Side-chain replacements in a minibinder against a Saccharibacillus phospholipase C family protein

Lysine and arginine carry positive charges on long, flexible stems, while tyrosine offers a flat ring and a hydroxyl group. A binder facing all three must balance charge pairing, hydrogen bonding and nonpolar packing. That is the problem posed by this site on a zinc dependent phospholipase C family protein from Saccharibacillus.

The target sequence, possibly one domain of the protein: MPLPMVHLGVAVRYFEGGGVPEAFALGSIAPDAIHMRAGAGREDKVRTHFGGKETTPDILEREYASYLGLSDEPEWRVYVQGYFAHVLTDYLWGQSIYEDFKRQTQRDGLPPGEIKNTYYVDTDGIDFRLYETSAWTDEIRAGLLRVPARGVPPLLTEREVDEWRLRTLHWFEEPTHRPESEPKYVTMAIVEDFIRQTGDATRDAIREWEARLERTGGHRS

The starting 64-residue minibinder: MLTFEEEFERFKMWVLWHDDDEMIKEEYYAFARELLDSGSEEGYELFREMKEFLEANGLYFDVV

All structures and effects here are computational: a prediction, not an assay, decides each outcome. Every candidate is compared with the parent sequence, the best design up to that point. Replacements are always in the binder.

The first candidate, M13N, is predicted to be neutral. In the binder's first helix, methionine lies against target H35 and Y120, whereas the shorter, polar asparagine only grazes Y120. That packing appears dispensable, and the parent sequence stays.

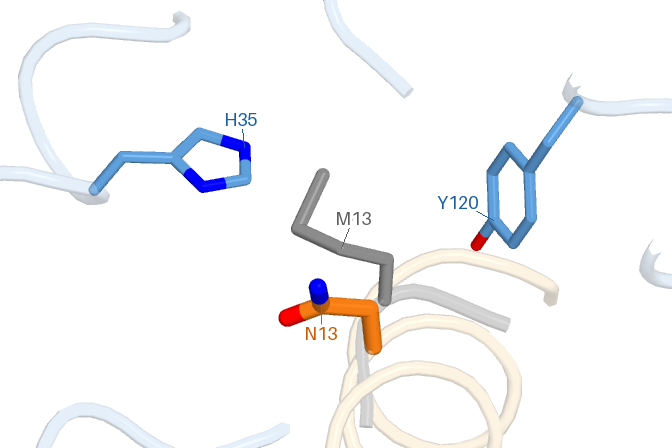
M13N near target H35 and Y120, with the old side chain gray, the new one orange and target residues blue. Throughout, dashed lines are the polar contacts of just the one model drawn; the discussion ignores those that don't recur across predictions.

L16F, one turn along, is also predicted to be neutral. Leucine touches target G41 and R42, while phenylalanine spreads over I34, H35, A40, G41 and K45. The ring fits, but the wider contact brings no computed advantage.

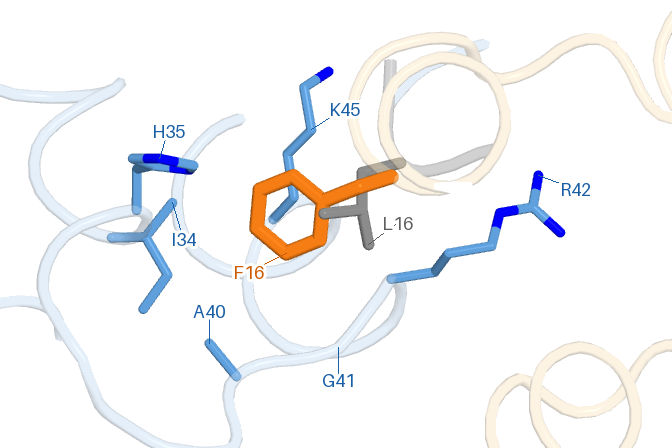
L16F with target I34, H35, A40, G41, R42 and K45.

For E7D, the prediction is no real change. Aspartate preserves this first-helix position's salt bridge to target K116 and adds a hydrogen bond to N117, so either acid seems to serve.

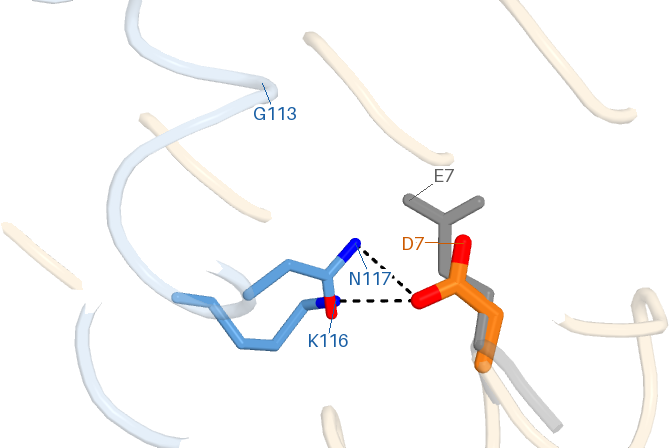
E7D with target G113, K116 and N117.

W14L is predicted to be deleterious. Tryptophan projects from the first helix against target Y98, I115, K116, Y119 and Y120, but leucine reaches only K116 and Y120. A small branched side chain probably cannot cover this patch as a flat ring does.

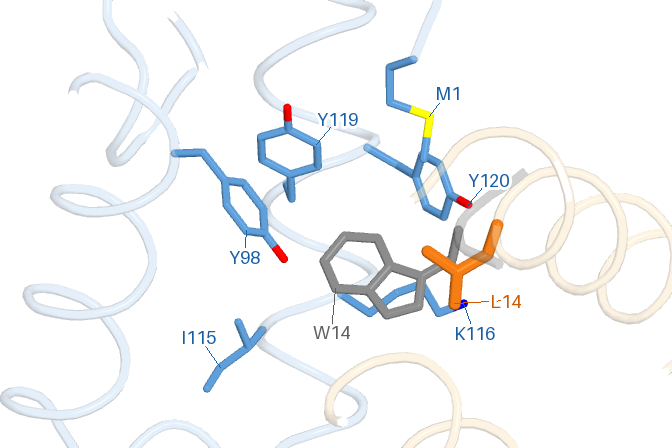
W14L with target M1, Y98, I115, K116, Y119 and Y120.

A strongly deleterious effect is predicted for N57K. The third-helix asparagine rests on target R42 and hydrogen bonds to its backbone, and with lysine the complex can no longer be modelled reliably. Repulsion between lysine and arginine is a plausible cause.

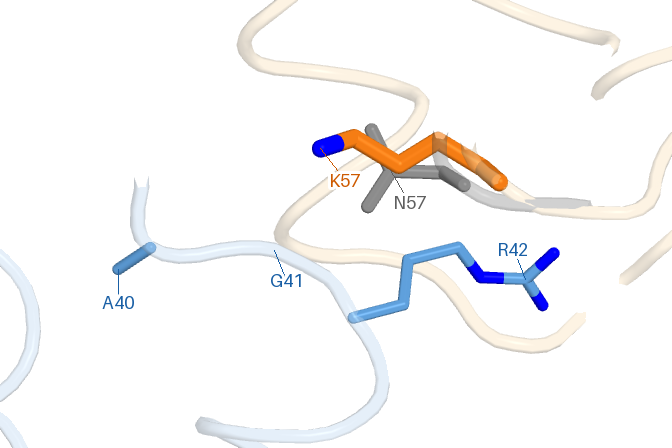
N57K with target A40, G41 and R42.

M13E comes out neutral in the prediction. Like asparagine, glutamate gives up target H35 and hardly meets Y120, which again suggests a tolerant position.

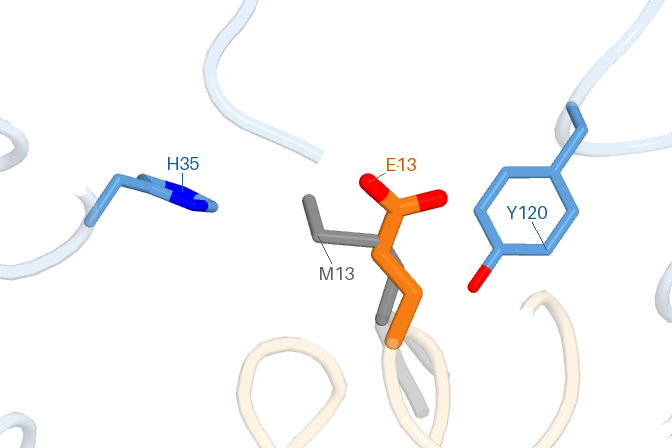
M13E with target H35 and Y120.

Little change is predicted for D19G, in the loop after the first helix. Aspartate forms a salt bridge with target R42 and hydrogen bonds with K53, whereas glycine just brushes these residues and Y98. Such exposed polar contacts may be worth little because water competes for them.

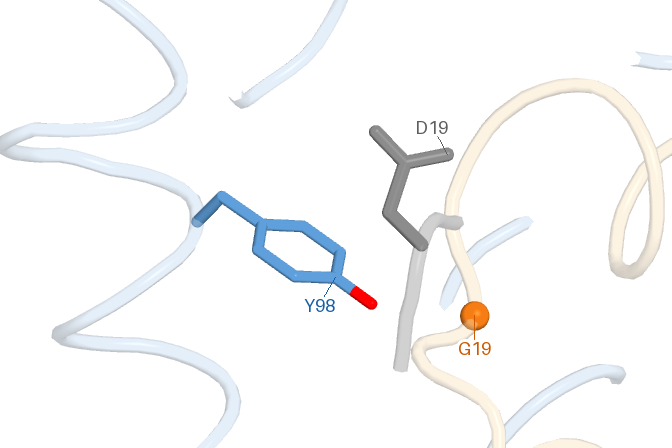
D19G near target Y98, with the old binder laid onto the new pose.

R10N+W17D, both in the first helix, is predicted to be beneficial. Asparagine retains the arginine's hydrogen bond to target N117 and its packing on Y120. Tryptophan 17 only leans on target K45, while aspartate forms a salt bridge with it and a hydrogen bond to Y120. Both replacements make the binder more negative, which may suit this basic surface, though their shares cannot be separated. This candidate becomes the parent sequence.

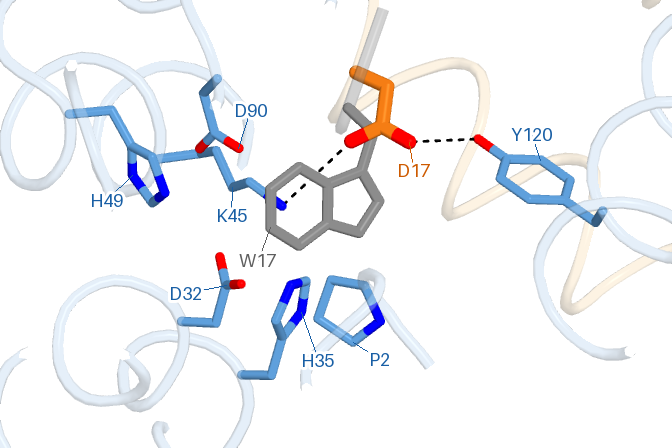
W17D with target P2, D32, H35, K45, H49, D90 and Y120.

The prediction for D17T+E27D is neutral. Threonine loses the salt bridge to target K45 and the hydrogen bond to Y120. In the second helix, the shortened residue 27 still touches target K116 but loses its salt bridge there and its hold on P112 and G113. New contacts elsewhere, including binder M13 with target M1 and P2, may compensate.

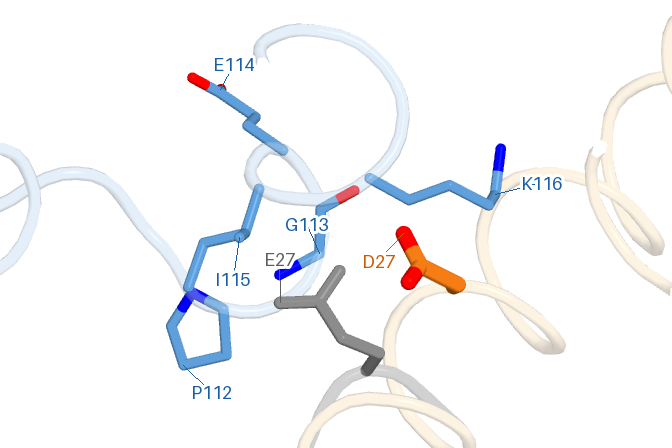
E27D, one replacement of the pair, with target P112, G113, E114, I115 and K116.

E27D alone is likewise predicted to be neutral. Aspartate again withdraws from target P112 and G113, but this time keeps the K116 salt bridge. Glutamate's extra reach appears optional.

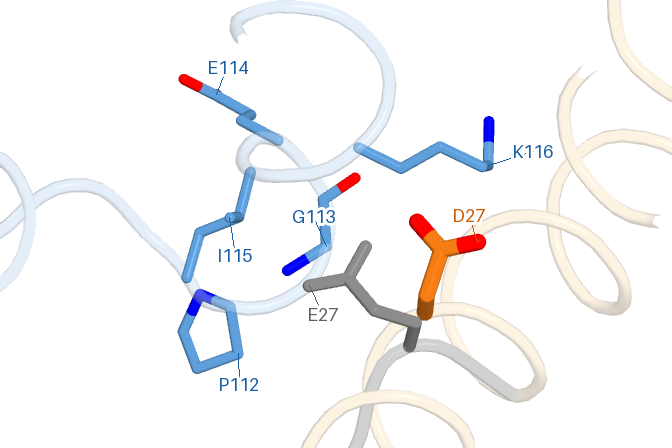
E27D alone with target P112, G113, E114, I115 and K116.

W14L+V15R is predicted to be strongly deleterious and yields no trustworthy complex. It removes the ring beside target Y119 and Y120, and puts a positive charge where valine packs on target R42. W14L is already unfavorable in the earlier parent sequence, so repulsion from the arginine is only a possible added cost.

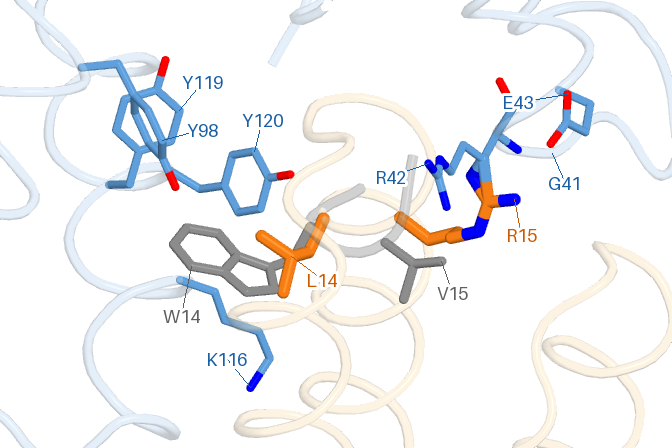
W14L+V15R with target G41, R42, E43, Y98, K116, Y119 and Y120.

Combining E7D+L16F leaves the prediction essentially unchanged. Aspartate keeps the polar links to target K116 and N117 with less packing, and phenylalanine again trades R42 for a wider patch around H35. The pair behaves as each replacement does separately.

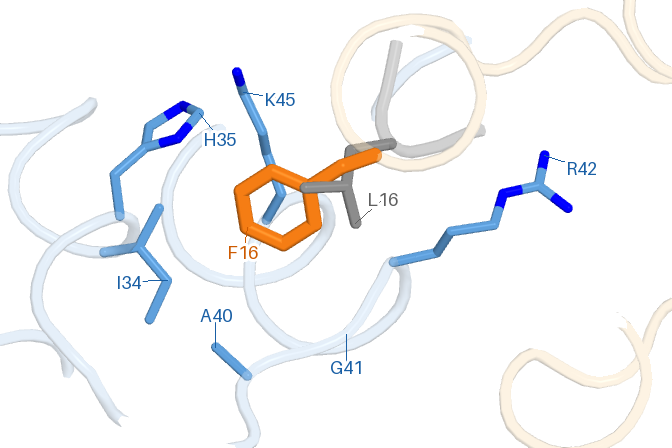
L16F with target I34, H35, A40, G41, R42 and K45.

For E27R+L59W, the predicted effect is strongly deleterious, with no dependable binding geometry. Glutamate 27 pairs with target K116, so arginine would bring like charges together. Tryptophan adds bulk to a binder loop where leucine scarcely reaches target R42. Either could be responsible.

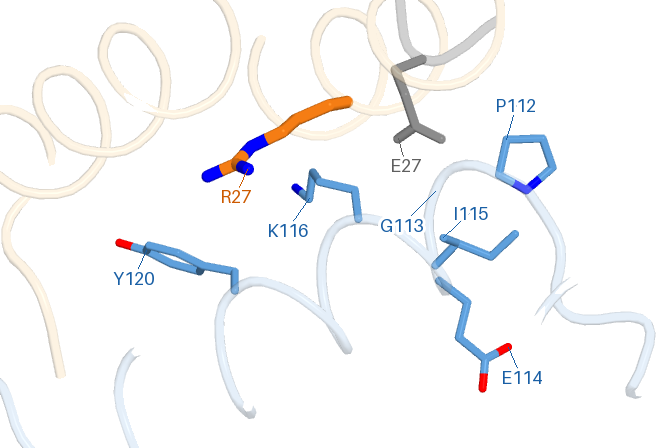
E27R with target P112, G113, E114, I115, K116 and Y120.

N57Y is predicted to be neutral. Tyrosine gives up the hydrogen bond to the backbone of target R42 and lies against G41 and R42. Since a large ring is tolerated, charge explains the earlier lysine result better than size does.

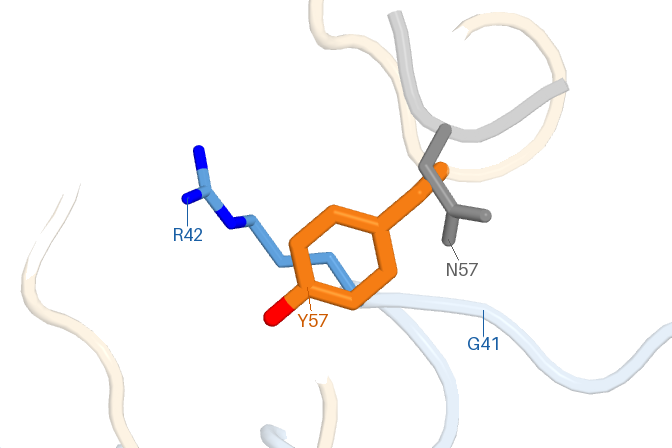
N57Y with target G41 and R42.

A deleterious effect is predicted for D17N. Asparagine has nearly the shape of aspartate but no charge, and it makes only glancing contact with target K45 and Y120. This suggests that the carboxylate contributes. However, D17T+E27D loses the same bonds without penalty, a difference the contacts do not fully explain.

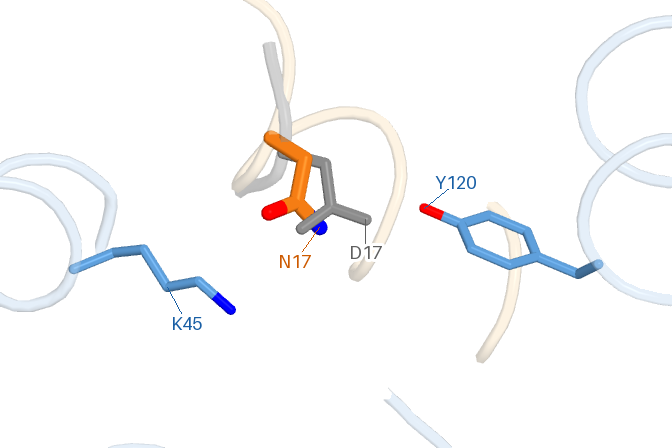
D17N with target K45 and Y120.

W14F is predicted to be beneficial. Phenylalanine gives up target Y119 but keeps I115, K116 and Y120, including the backbone hydrogen bond to Y120. Meanwhile, binder D20 gains a salt bridge to target K102, and binder E27 a hydrogen bond to the backbone of K116. A compact ring may let its neighbors settle while preserving the flat face that leucine lacks. W14F joins the parent sequence.

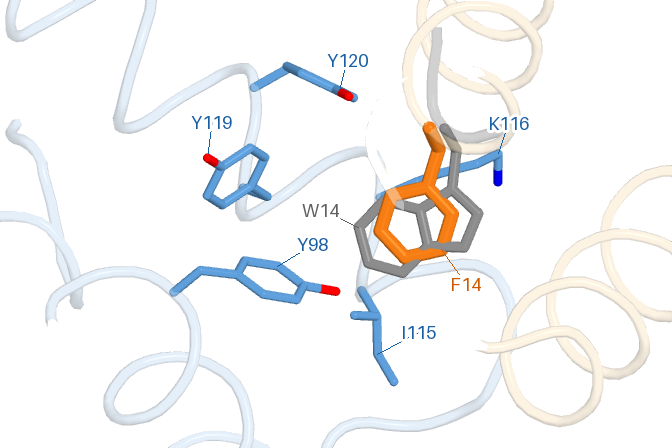
W14F with target Y98, I115, K116, Y119 and Y120.

With H18F, the prediction is beneficial. This loop residue keeps its backbone hydrogen bond to target R42, and its packing extends from Y98 to include Y119. Binder F14 and D20 also gain contact with Y98. A nonpolar ring probably suits these tyrosines better than polar histidine, and the replacement is carried forward.

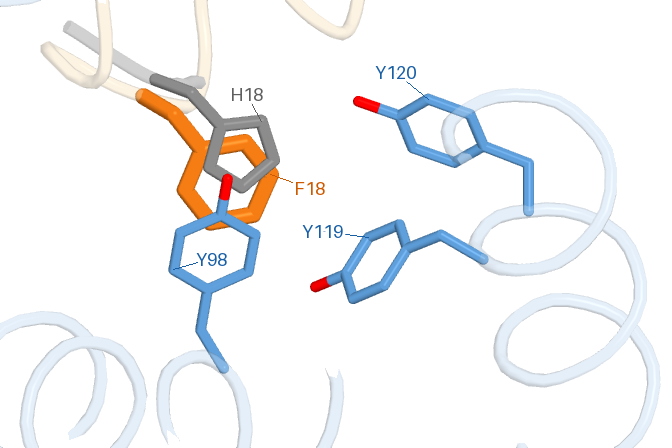
H18F with target Y98, Y119 and Y120.

M23K is predicted to be neutral. In the second helix, lysine packs on target K102 and I115 as methionine does, presumably through its hydrocarbon stem. A positive charge is thus tolerated here, but the parent sequence stays.

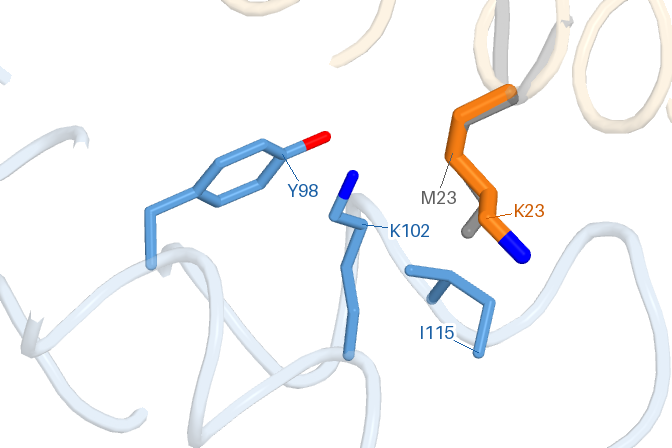
M23K with target Y98, K102 and I115.

The best design carries R10N+W14F+W17D+H18F. It is predicted to be far better than the start, with a confidently modelled interface.

Its sequence: MLTFEEEFENFKMFVLDFDDDEMIKEEYYAFARELLDSGSEEGYELFREMKEFLEANGLYFDVV

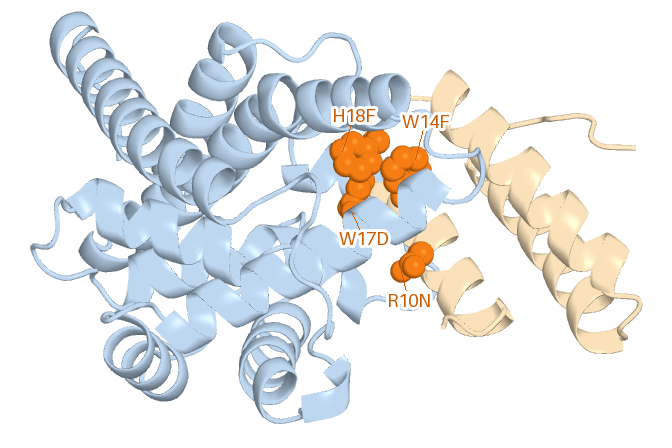
The final complex, with the target pale blue, the binder pale orange and side chains that differ from the start as orange spheres.

The predictions favor an aromatic center flanked by acids. Phenylalanines at binder positions 14 and 18 together cover target Y98, K116, Y119 and Y120. Aspartate at 17 pairs with target K45, and is favored alongside asparagine at 10. Acids of either length at 7 and 27 face target K116, while binder D20 and D21 meet K102 and R42, although those two are never varied. Positions 13, 16, 19 and 23 accept the replacements tried, and 57 takes asparagine or tyrosine.

The predictions disfavor leucine at 14, asparagine at 17 and lysine at 57. Arginine at 15 or 27 and tryptophan at 59 also deserve caution, though each is seen only in a pair. Overall, they favor keeping new positive charge away from target R42 and K116, and placing compact rings against the target's tyrosines.